The target is a DUF4176 domain-containing protein from Bacillus, and the binder is a nanobody, numbered sequentially along its chain.

Target sequence: MGQNLELELLPIGSVIMFKDWEHPLMVYGRKQMDSETKRTWDYVCCYFPHGNISSEYNFFLNHEDISSVLHLGFINEAELEFQKLFKKEVEEKR

Starting nanobody: EVQLQASGGGFVQPGGSLRLSCAASGSSSSTNQVGWFRQAPGKEREFVSAIAWFFTPSSYYADSVKGRFTISRDNSKNTVYLQMNSLRAEDTATYYCAPIRSADFDDDSKYWGQGTQVTVSS

Structure prediction before any mutation:
Amino acid sequence: MGQNLELELLPIGSVIMFKDWEHPLMVYGRKQMDSETKRTWDYVCCYFPHGNISSEYNFFLNHEDISSVLHLGFINEAELEFQKLFKKEVEEKR
Amino acid sequence: EVQLQASGGGFVQPGGSLRLSCAASGSSSSTNQVGWFRQAPGKEREFVSAIAWFFTPSSYYADSVKGRFTISRDNSKNTVYLQMNSLRAEDTATYYCAPIRSADFDDDSKYWGQGTQVTVSS
């Protein structure tokens, strides 16, 4: 773990800002399909600190829509292994 | 059959003000994440403003309306408002409100009721 950590997608529990909205969002899902549009998004978020109280507060966005990261979610060996799947997907698209 | 119903439009002189309302018209509708949009005849619908509410509001504005329009929510009435000040002829349009669910505010899944007409006569 002494190496530079390169994350393809943010970990679950990361707290972020969307554009100039003042209320933070928290990542609680990744590579999430919106069933209404069939579109797949990098993240589904809920509002921090309230959490995913109801689906009406879900907010889908991609990594490029994030203006800042306030807190990076928990990272352990299992998360690093899971990140390899995201890295493999990106490399295969290239 | 959920709908958010926009109302409060009218005729106003340039420099005048109007306040639009967006209220739930069905039992399952919510105003916690709402966008305002407008469409002038012969033009494409464009984004105006959005609010996300969950104790404290967060708001966002198109550049063309920043400083003139204010979006807000009355929690007790489950109603979102768009206060439009310093109105200009180019603000003339039918205004709509709809739930927002993603960074792509103009998603195909939106329900665009009849809207409310705002006419700014020059």

The target's site combines aromatic residues (F18, W21, Y47, Y57, F59, F60) with charged ones (D34, E36, R39, E56). All structures and binding outcomes here come from computation, not measurement. Substitutions are always in the binder, and each variant is built on and compared with the template, the best design so far.

## Variant 1: A52G/F54M/T56D

In CDR2, A52 rests against target W21 and Y47, F54 against target H50, I53 and Y57, and T56 grazes target H23. Predicted binding with these substitutions worsens, so the template stays.

D56 now contacts H23, but G52 only brushes Y47 and M54 finds no lasting partner. Lost nonpolar contact probably outweighs the gain.

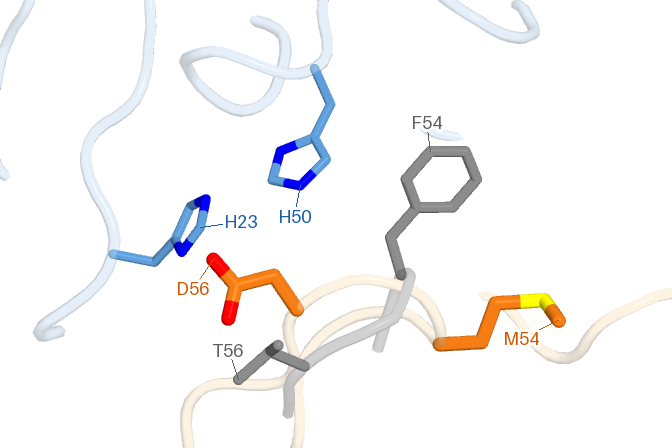
F54M and T56D near target H23 and H50, with the old binder overlaid on the new pose (old side chains gray, new orange, target blue). Only one of the repeated predictions is pictured each time, with dashes for its possible hydrogen bonds; the discussion ignores those that don't recur across predictions.

## Variant 2: F54I/D104G

F54 lies against target H50, I53 and Y57, while D104 in CDR3 forms a salt bridge with target R39. This variant is likely on par with the template, which is retained.

I54 trades target I53 for Y47, and G104 gives up the bridge. Either that bridge matters little or the isoleucine compensates.

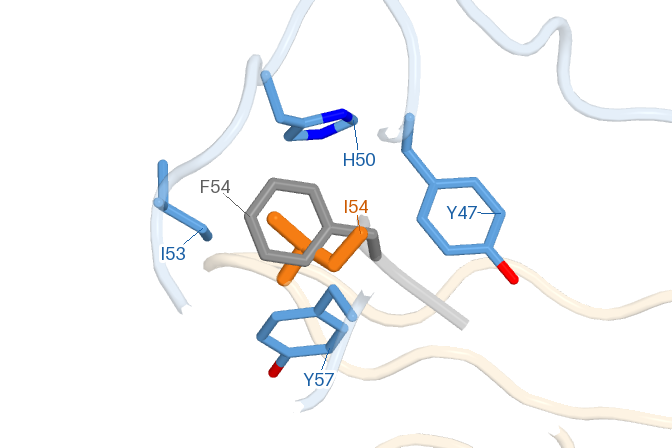
F54I among target Y47, H50, I53 and Y57.

## Variant 3: A52V/F54L/D107E

A52 touches target W21 and Y47, F54 touches target H50, I53 and Y57, and D107 sits near the like-charged target D34. The substitutions likely favor complex formation, and this variant becomes the template.

V52 keeps Y47, while L54 adds Y47 to the phenylalanine's partners. The longer E107 reaches target R39 for a salt bridge. Closer nonpolar fit and better charge pairing may both contribute.

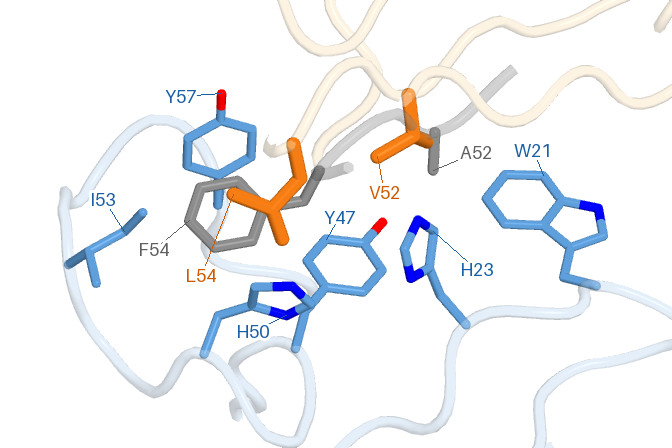
F54L and A52V with target W21, H23, Y47, H50, I53 and Y57.

## Variant 4: S28T/N32K/F55Y/S58R

In CDR1, S28 has no stable contact and N32 hydrogen-bonds to target E56 and Y57. In CDR2, F55 touches target H50 and S58 hydrogen-bonds to target H23. Modelled binding is stronger than the template's, and all four substitutions carry forward.

K32, Y55 and R58 lie against Y57, H50 and H23 respectively, and T28 stays free. With hydrogen bonds lost, the contacts do not readily explain the gain, though added positive charge may suit the site's acidic residues.

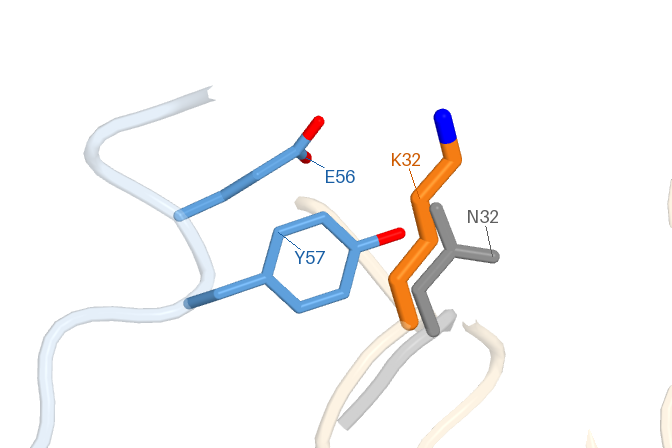
N32K beside target E56 and Y57.

## Variant 5: R101G/S102I/D104K/F105I

In CDR3, R101 forms a salt bridge with target D34 and a backbone hydrogen bond with target F60. S102 touches target W41 and F60, D104 pairs with target R39, and F105 meets target F18 and W21. Predicted binding worsens sharply, and the template stays.

No reliable bound arrangement emerges. Removing two salt bridges and an aromatic ring together plausibly unseats the loop.

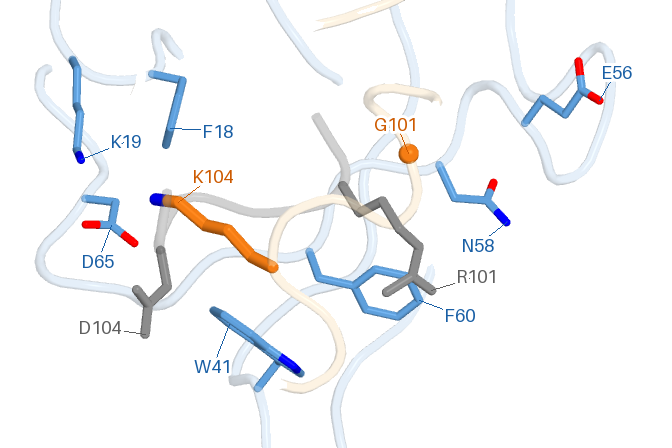
R101G and D104K with target residues including F18, W41, F60 and D65.

## Variant 6: S102A/A103V

S102 sits against target W41 and F60. A103 nestles among target F18, L61 and D65, its backbone bonded to F60. The result is likely a much poorer binder and is dropped.

The model cannot place it with confidence. A branched valine may crowd the alanine's niche, or the serine hydroxyl may be needed.

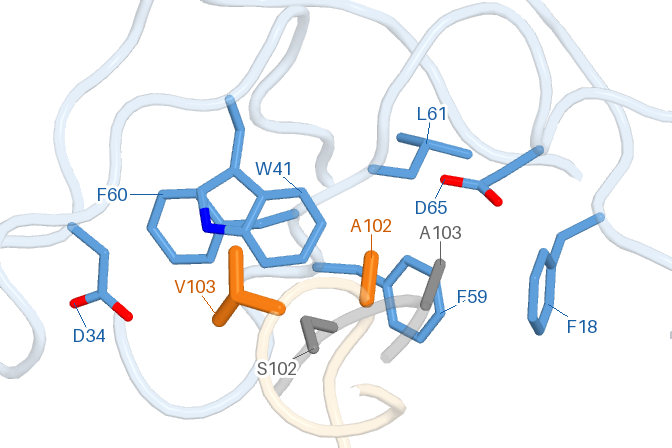
A103V and S102A overlaid on the earlier pose, near target F18, W41, F60, L61 and D65.

## Variant 7: V52A/L54F/Y55W/S102T

V52 touches target Y47, L54 target Y47, H50 and Y57, Y55 target H50, and S102 target W41 and F60. These changes likely disfavor complex formation strongly, and none is kept.

F54 exchanges Y47 for target I53, which W55 also reaches, while A52 and T102 keep their partners. Losing the leucine's fit may matter, but such modest shifts hardly explain so large a drop.

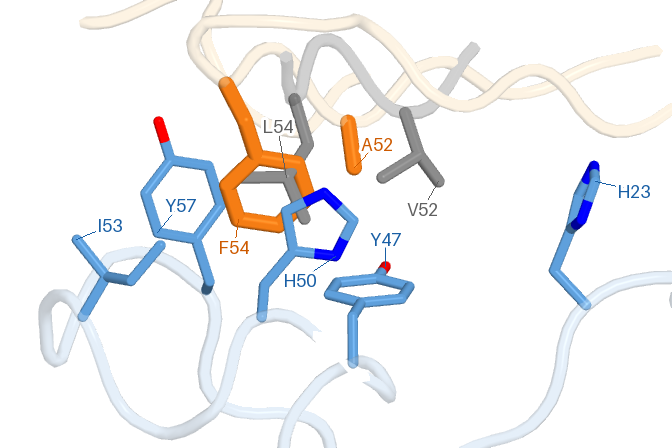
L54F and V52A with target H23, Y47, H50, I53 and Y57.

## Variant 8: R101Y/S102T/A103D/D104L

These four residues hold CDR3 against the target's D34, R39, W41 and F60, with A103 beside target D65. Computed binding is far weaker than that of the template, which stands.

The nanobody docks differently, with Y101 at target H23 and Y47, and L104 at target H50, I53 and Y57. Lost salt bridges and an aspartate that would face D65 probably undermine the original pose.

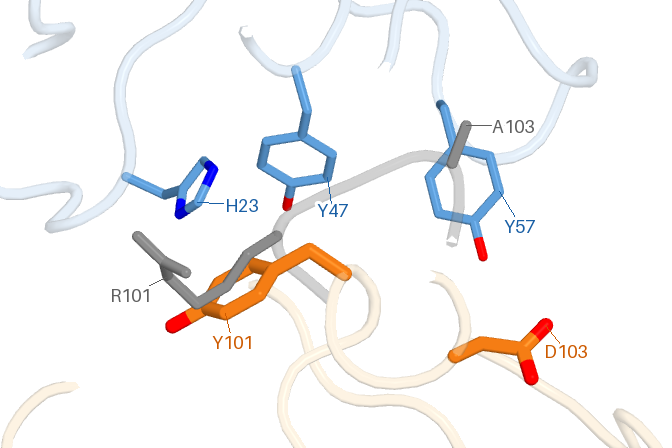
R101Y and A103D near target H23, Y47 and Y57, with the old binder overlaid on the new pose.

## Variant 9: Q33F/Y55S/R101H/E107D

Q33 hydrogen-bonds to target Y47 and the backbone of target N58. Y55 touches target H50, R101 pairs with target D34, and E107 here bonds to target T37. Predicted binding falls steeply, leaving the template in place.

The complex has no dependable geometry. Phenylalanine cannot make the glutamine's hydrogen bonds and histidine is mostly uncharged, so several anchors may fail at once.

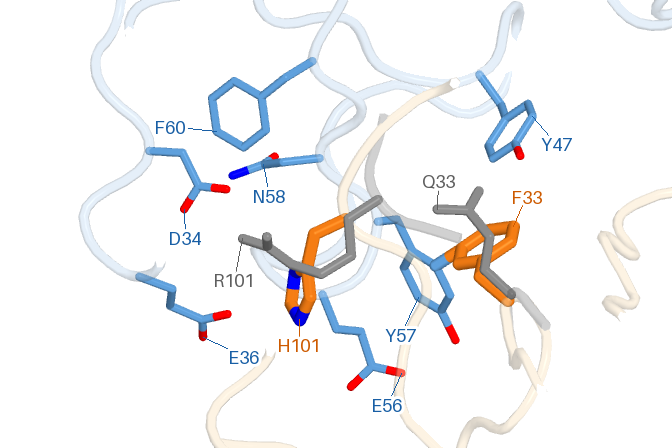
R101H and Q33F with target D34, E36, Y47, Y57, N58 and F60.

## Variant 10: L54I/R101K

L54 contacts target Y47, H50 and Y57, while R101 engages target D34, E36 and F60. The variant is likely a far poorer binder and is set aside.

I54 keeps the same partners, and K101 forms salt bridges with both D34 and E36, so these contacts do not explain the loss. Elsewhere, binder F47 and A50 leave target W21, and binder D108 nears the like-charged E36. Charge alone may not replace arginine's shape.

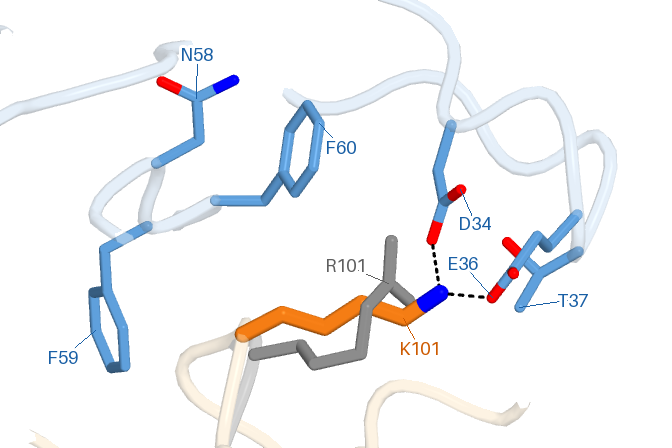
R101K near target D34, E36 and F60.

## Variant 11: K32N/Q33R/Y55W/K110A

K32 and Q33 lie against target Y57, with Q33 also bonded to target Y47 and N58. Y55 touches target H50, and K110 skims target E36. The substitutions likely hinder complex formation severely and are discarded.

N32 and R33 add hydrogen bonds, W55 keeps H50, and A110 is free. However, neither 32 nor 33 now nestles against Y57, and binder F47 and A50 lose target W21, suggesting a poorer overall fit.

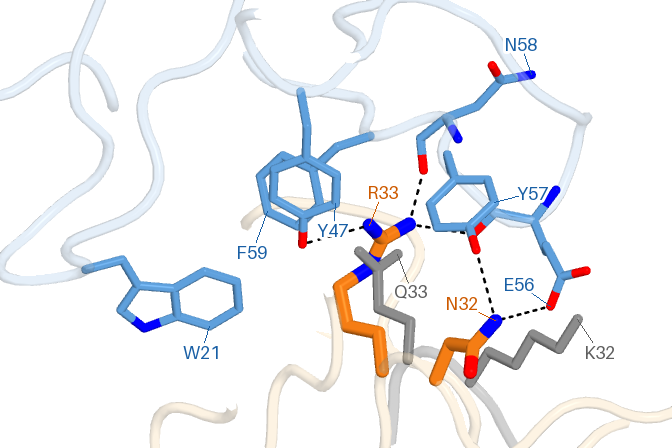
Q33R and K32N with target W21, Y47, E56, Y57, N58 and F59.

## Variant 12: K32N/Q33R

Here only the two CDR1 residues against target Y57 change. Modelled binding is again far weaker than the template's, so the pair suffices for a large loss and is not kept.

Both lose Y57, R33 lacks the hydrogen bond to target Y47, and binder S30 releases target E56. Since earlier templates tolerate N32, the bulky arginine is the likelier cause.

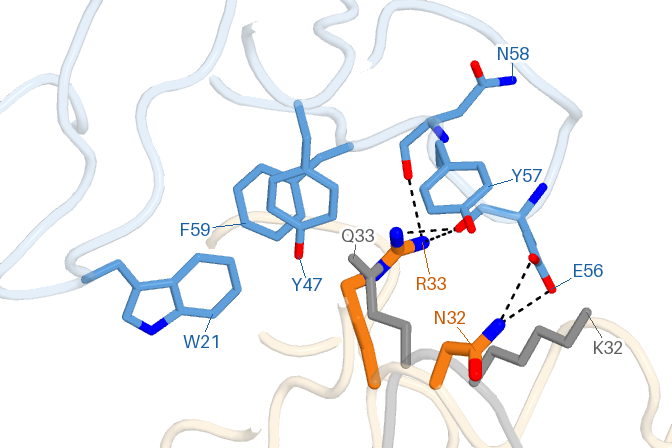
Q33R and K32N near target Y47, E56, Y57 and N58.

## Variant 13: W53Y/D108T

W53 in CDR2 makes a backbone hydrogen bond to target Y57, and D108 in CDR3 has no consistent partner. Predicted binding improves, making this the new template.

Y53 keeps the bond, T108 grazes target T37, and binder Y55 gains target I53. The smaller ring may let CDR2 settle, and removing a negative charge may ease repulsion from target D34 and E36.

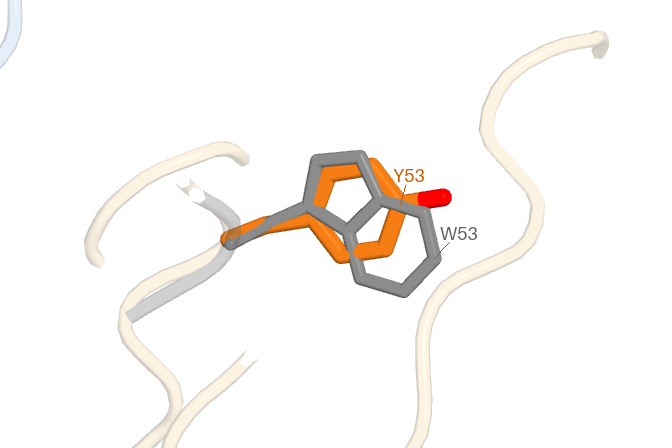
W53Y, with no target residue close enough to be drawn.

## Variant 14: R58H/R101N

R58 rests on target H23, and R101 engages target D34, E36 and F60. This is likely a much poorer binder than the template, which remains.

H58 adds a hydrogen bond to H23, but N101 retains only the backbone bond to F60. A short, neutral side chain probably cannot serve the acidic patch.

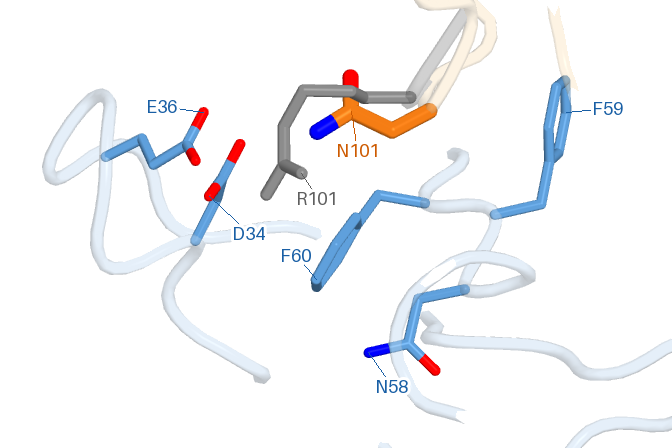
R101N with target D34, E36 and F60.

## Variant 15: K32T/R101D/S102A

K32 touches target Y57, R101 pairs with target D34, and S102 meets target W41 and F60. These substitutions likely work strongly against complex formation and are dropped.

No trustworthy pose results. An aspartate facing target D34 and E36 would plausibly turn attraction into repulsion.

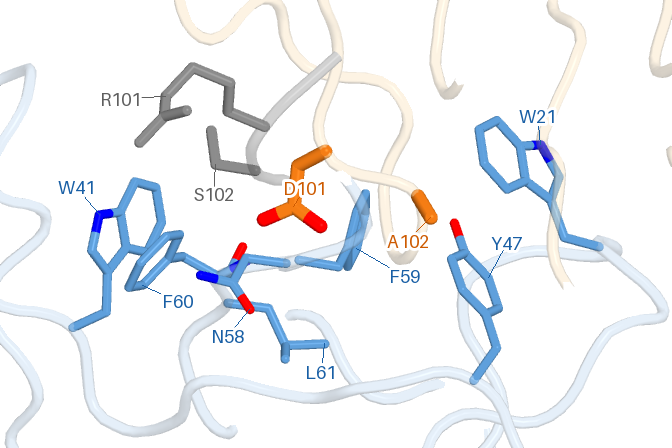
R101D and S102A overlaid on the earlier pose, near target W41, N58, F59 and F60.

## Variant 16: L54I/Y55Q/I100S/S102G

L54 and Y55 cover target Y47, H50, I53 and Y57, while I100 touches target F59 and S102 target W41 and F60. Computed binding is far weaker, and the template is unchanged.

The binder's placement becomes uncertain, perhaps because both loops lose nonpolar surface and glycine loosens CDR3.

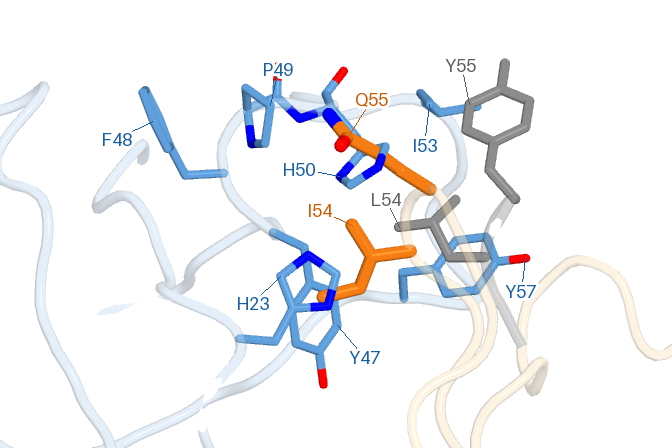
L54I and Y55Q overlaid on the earlier pose, near target Y47, H50, I53 and Y57.

## Variant 17: S30G/L54F

S30 hydrogen-bonds to target E56, and L54 contacts target Y47, H50 and Y57. Predicted binding worsens greatly, so neither substitution is adopted.

G30 cannot make the side-chain bond. As in variant 7, F54 swaps Y47 for target I53, and here it seems to displace binder Y55 from that residue.

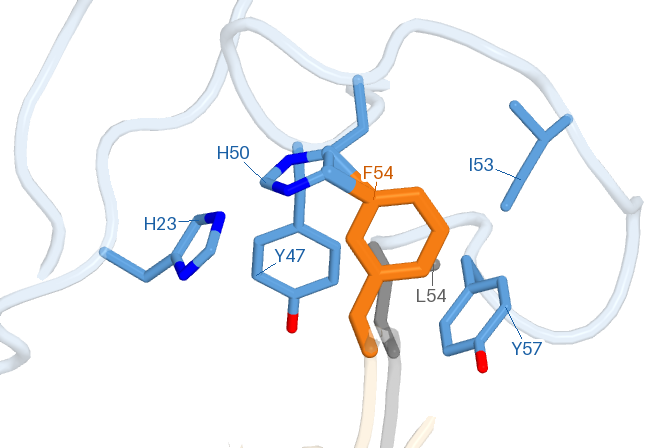
L54F among target H23, Y47, H50, I53 and Y57.

## What this target wants

The best design is variant 13, predicted to bind far better than the start through a confidently modelled interface. It carries S28T/N32K/A52V/W53Y/F54L/F55Y/S58R/D107E/D108T.

Final sequence: EVQLQASGGGFVQPGGSLRLSCAASGSTSSTKQVGWFRQAPGKEREFVSAIVYLYTPRSYYADSVKGRFTISRDNSKNTVYLQMNSLRAEDTATYYCAPIRSADFDETSKYWGQGTQVTVSS

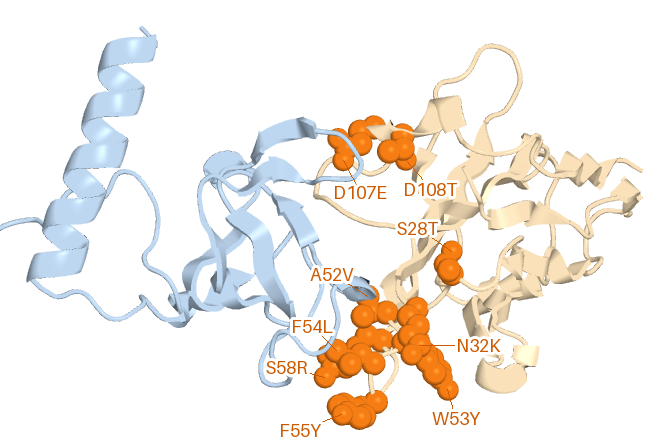
The final complex, with the target pale blue, the binder pale orange and side chains that differ from the start as orange spheres.

The predictions favor an intact CDR3 core: R101 at the target's acidic D34 and E36, small S102 and A103 along target F60, and hydrophobic I100 and F105 against the target's aromatic rings. Every variant altering 101 or 102 fares far worse, although neither is ever changed alone. Acidic D104 and E107 can pair with target R39, but the D104 bridge appears more expendable.

In CDR1, the predictions favor hydrogen bonding from S30 to target E56 and from Q33 to target Y47 and N58, with K32 against target Y57. In CDR2, they favor mid-sized aliphatic V52 and L54 on target Y47, and Y55 at target H50 and I53.

They argue against bulk at 33, a larger side chain at 103, phenylalanine or methionine at 54, and added negative charge near the acidic patch. Since substitutions always come in groups, these preferences remain inferences.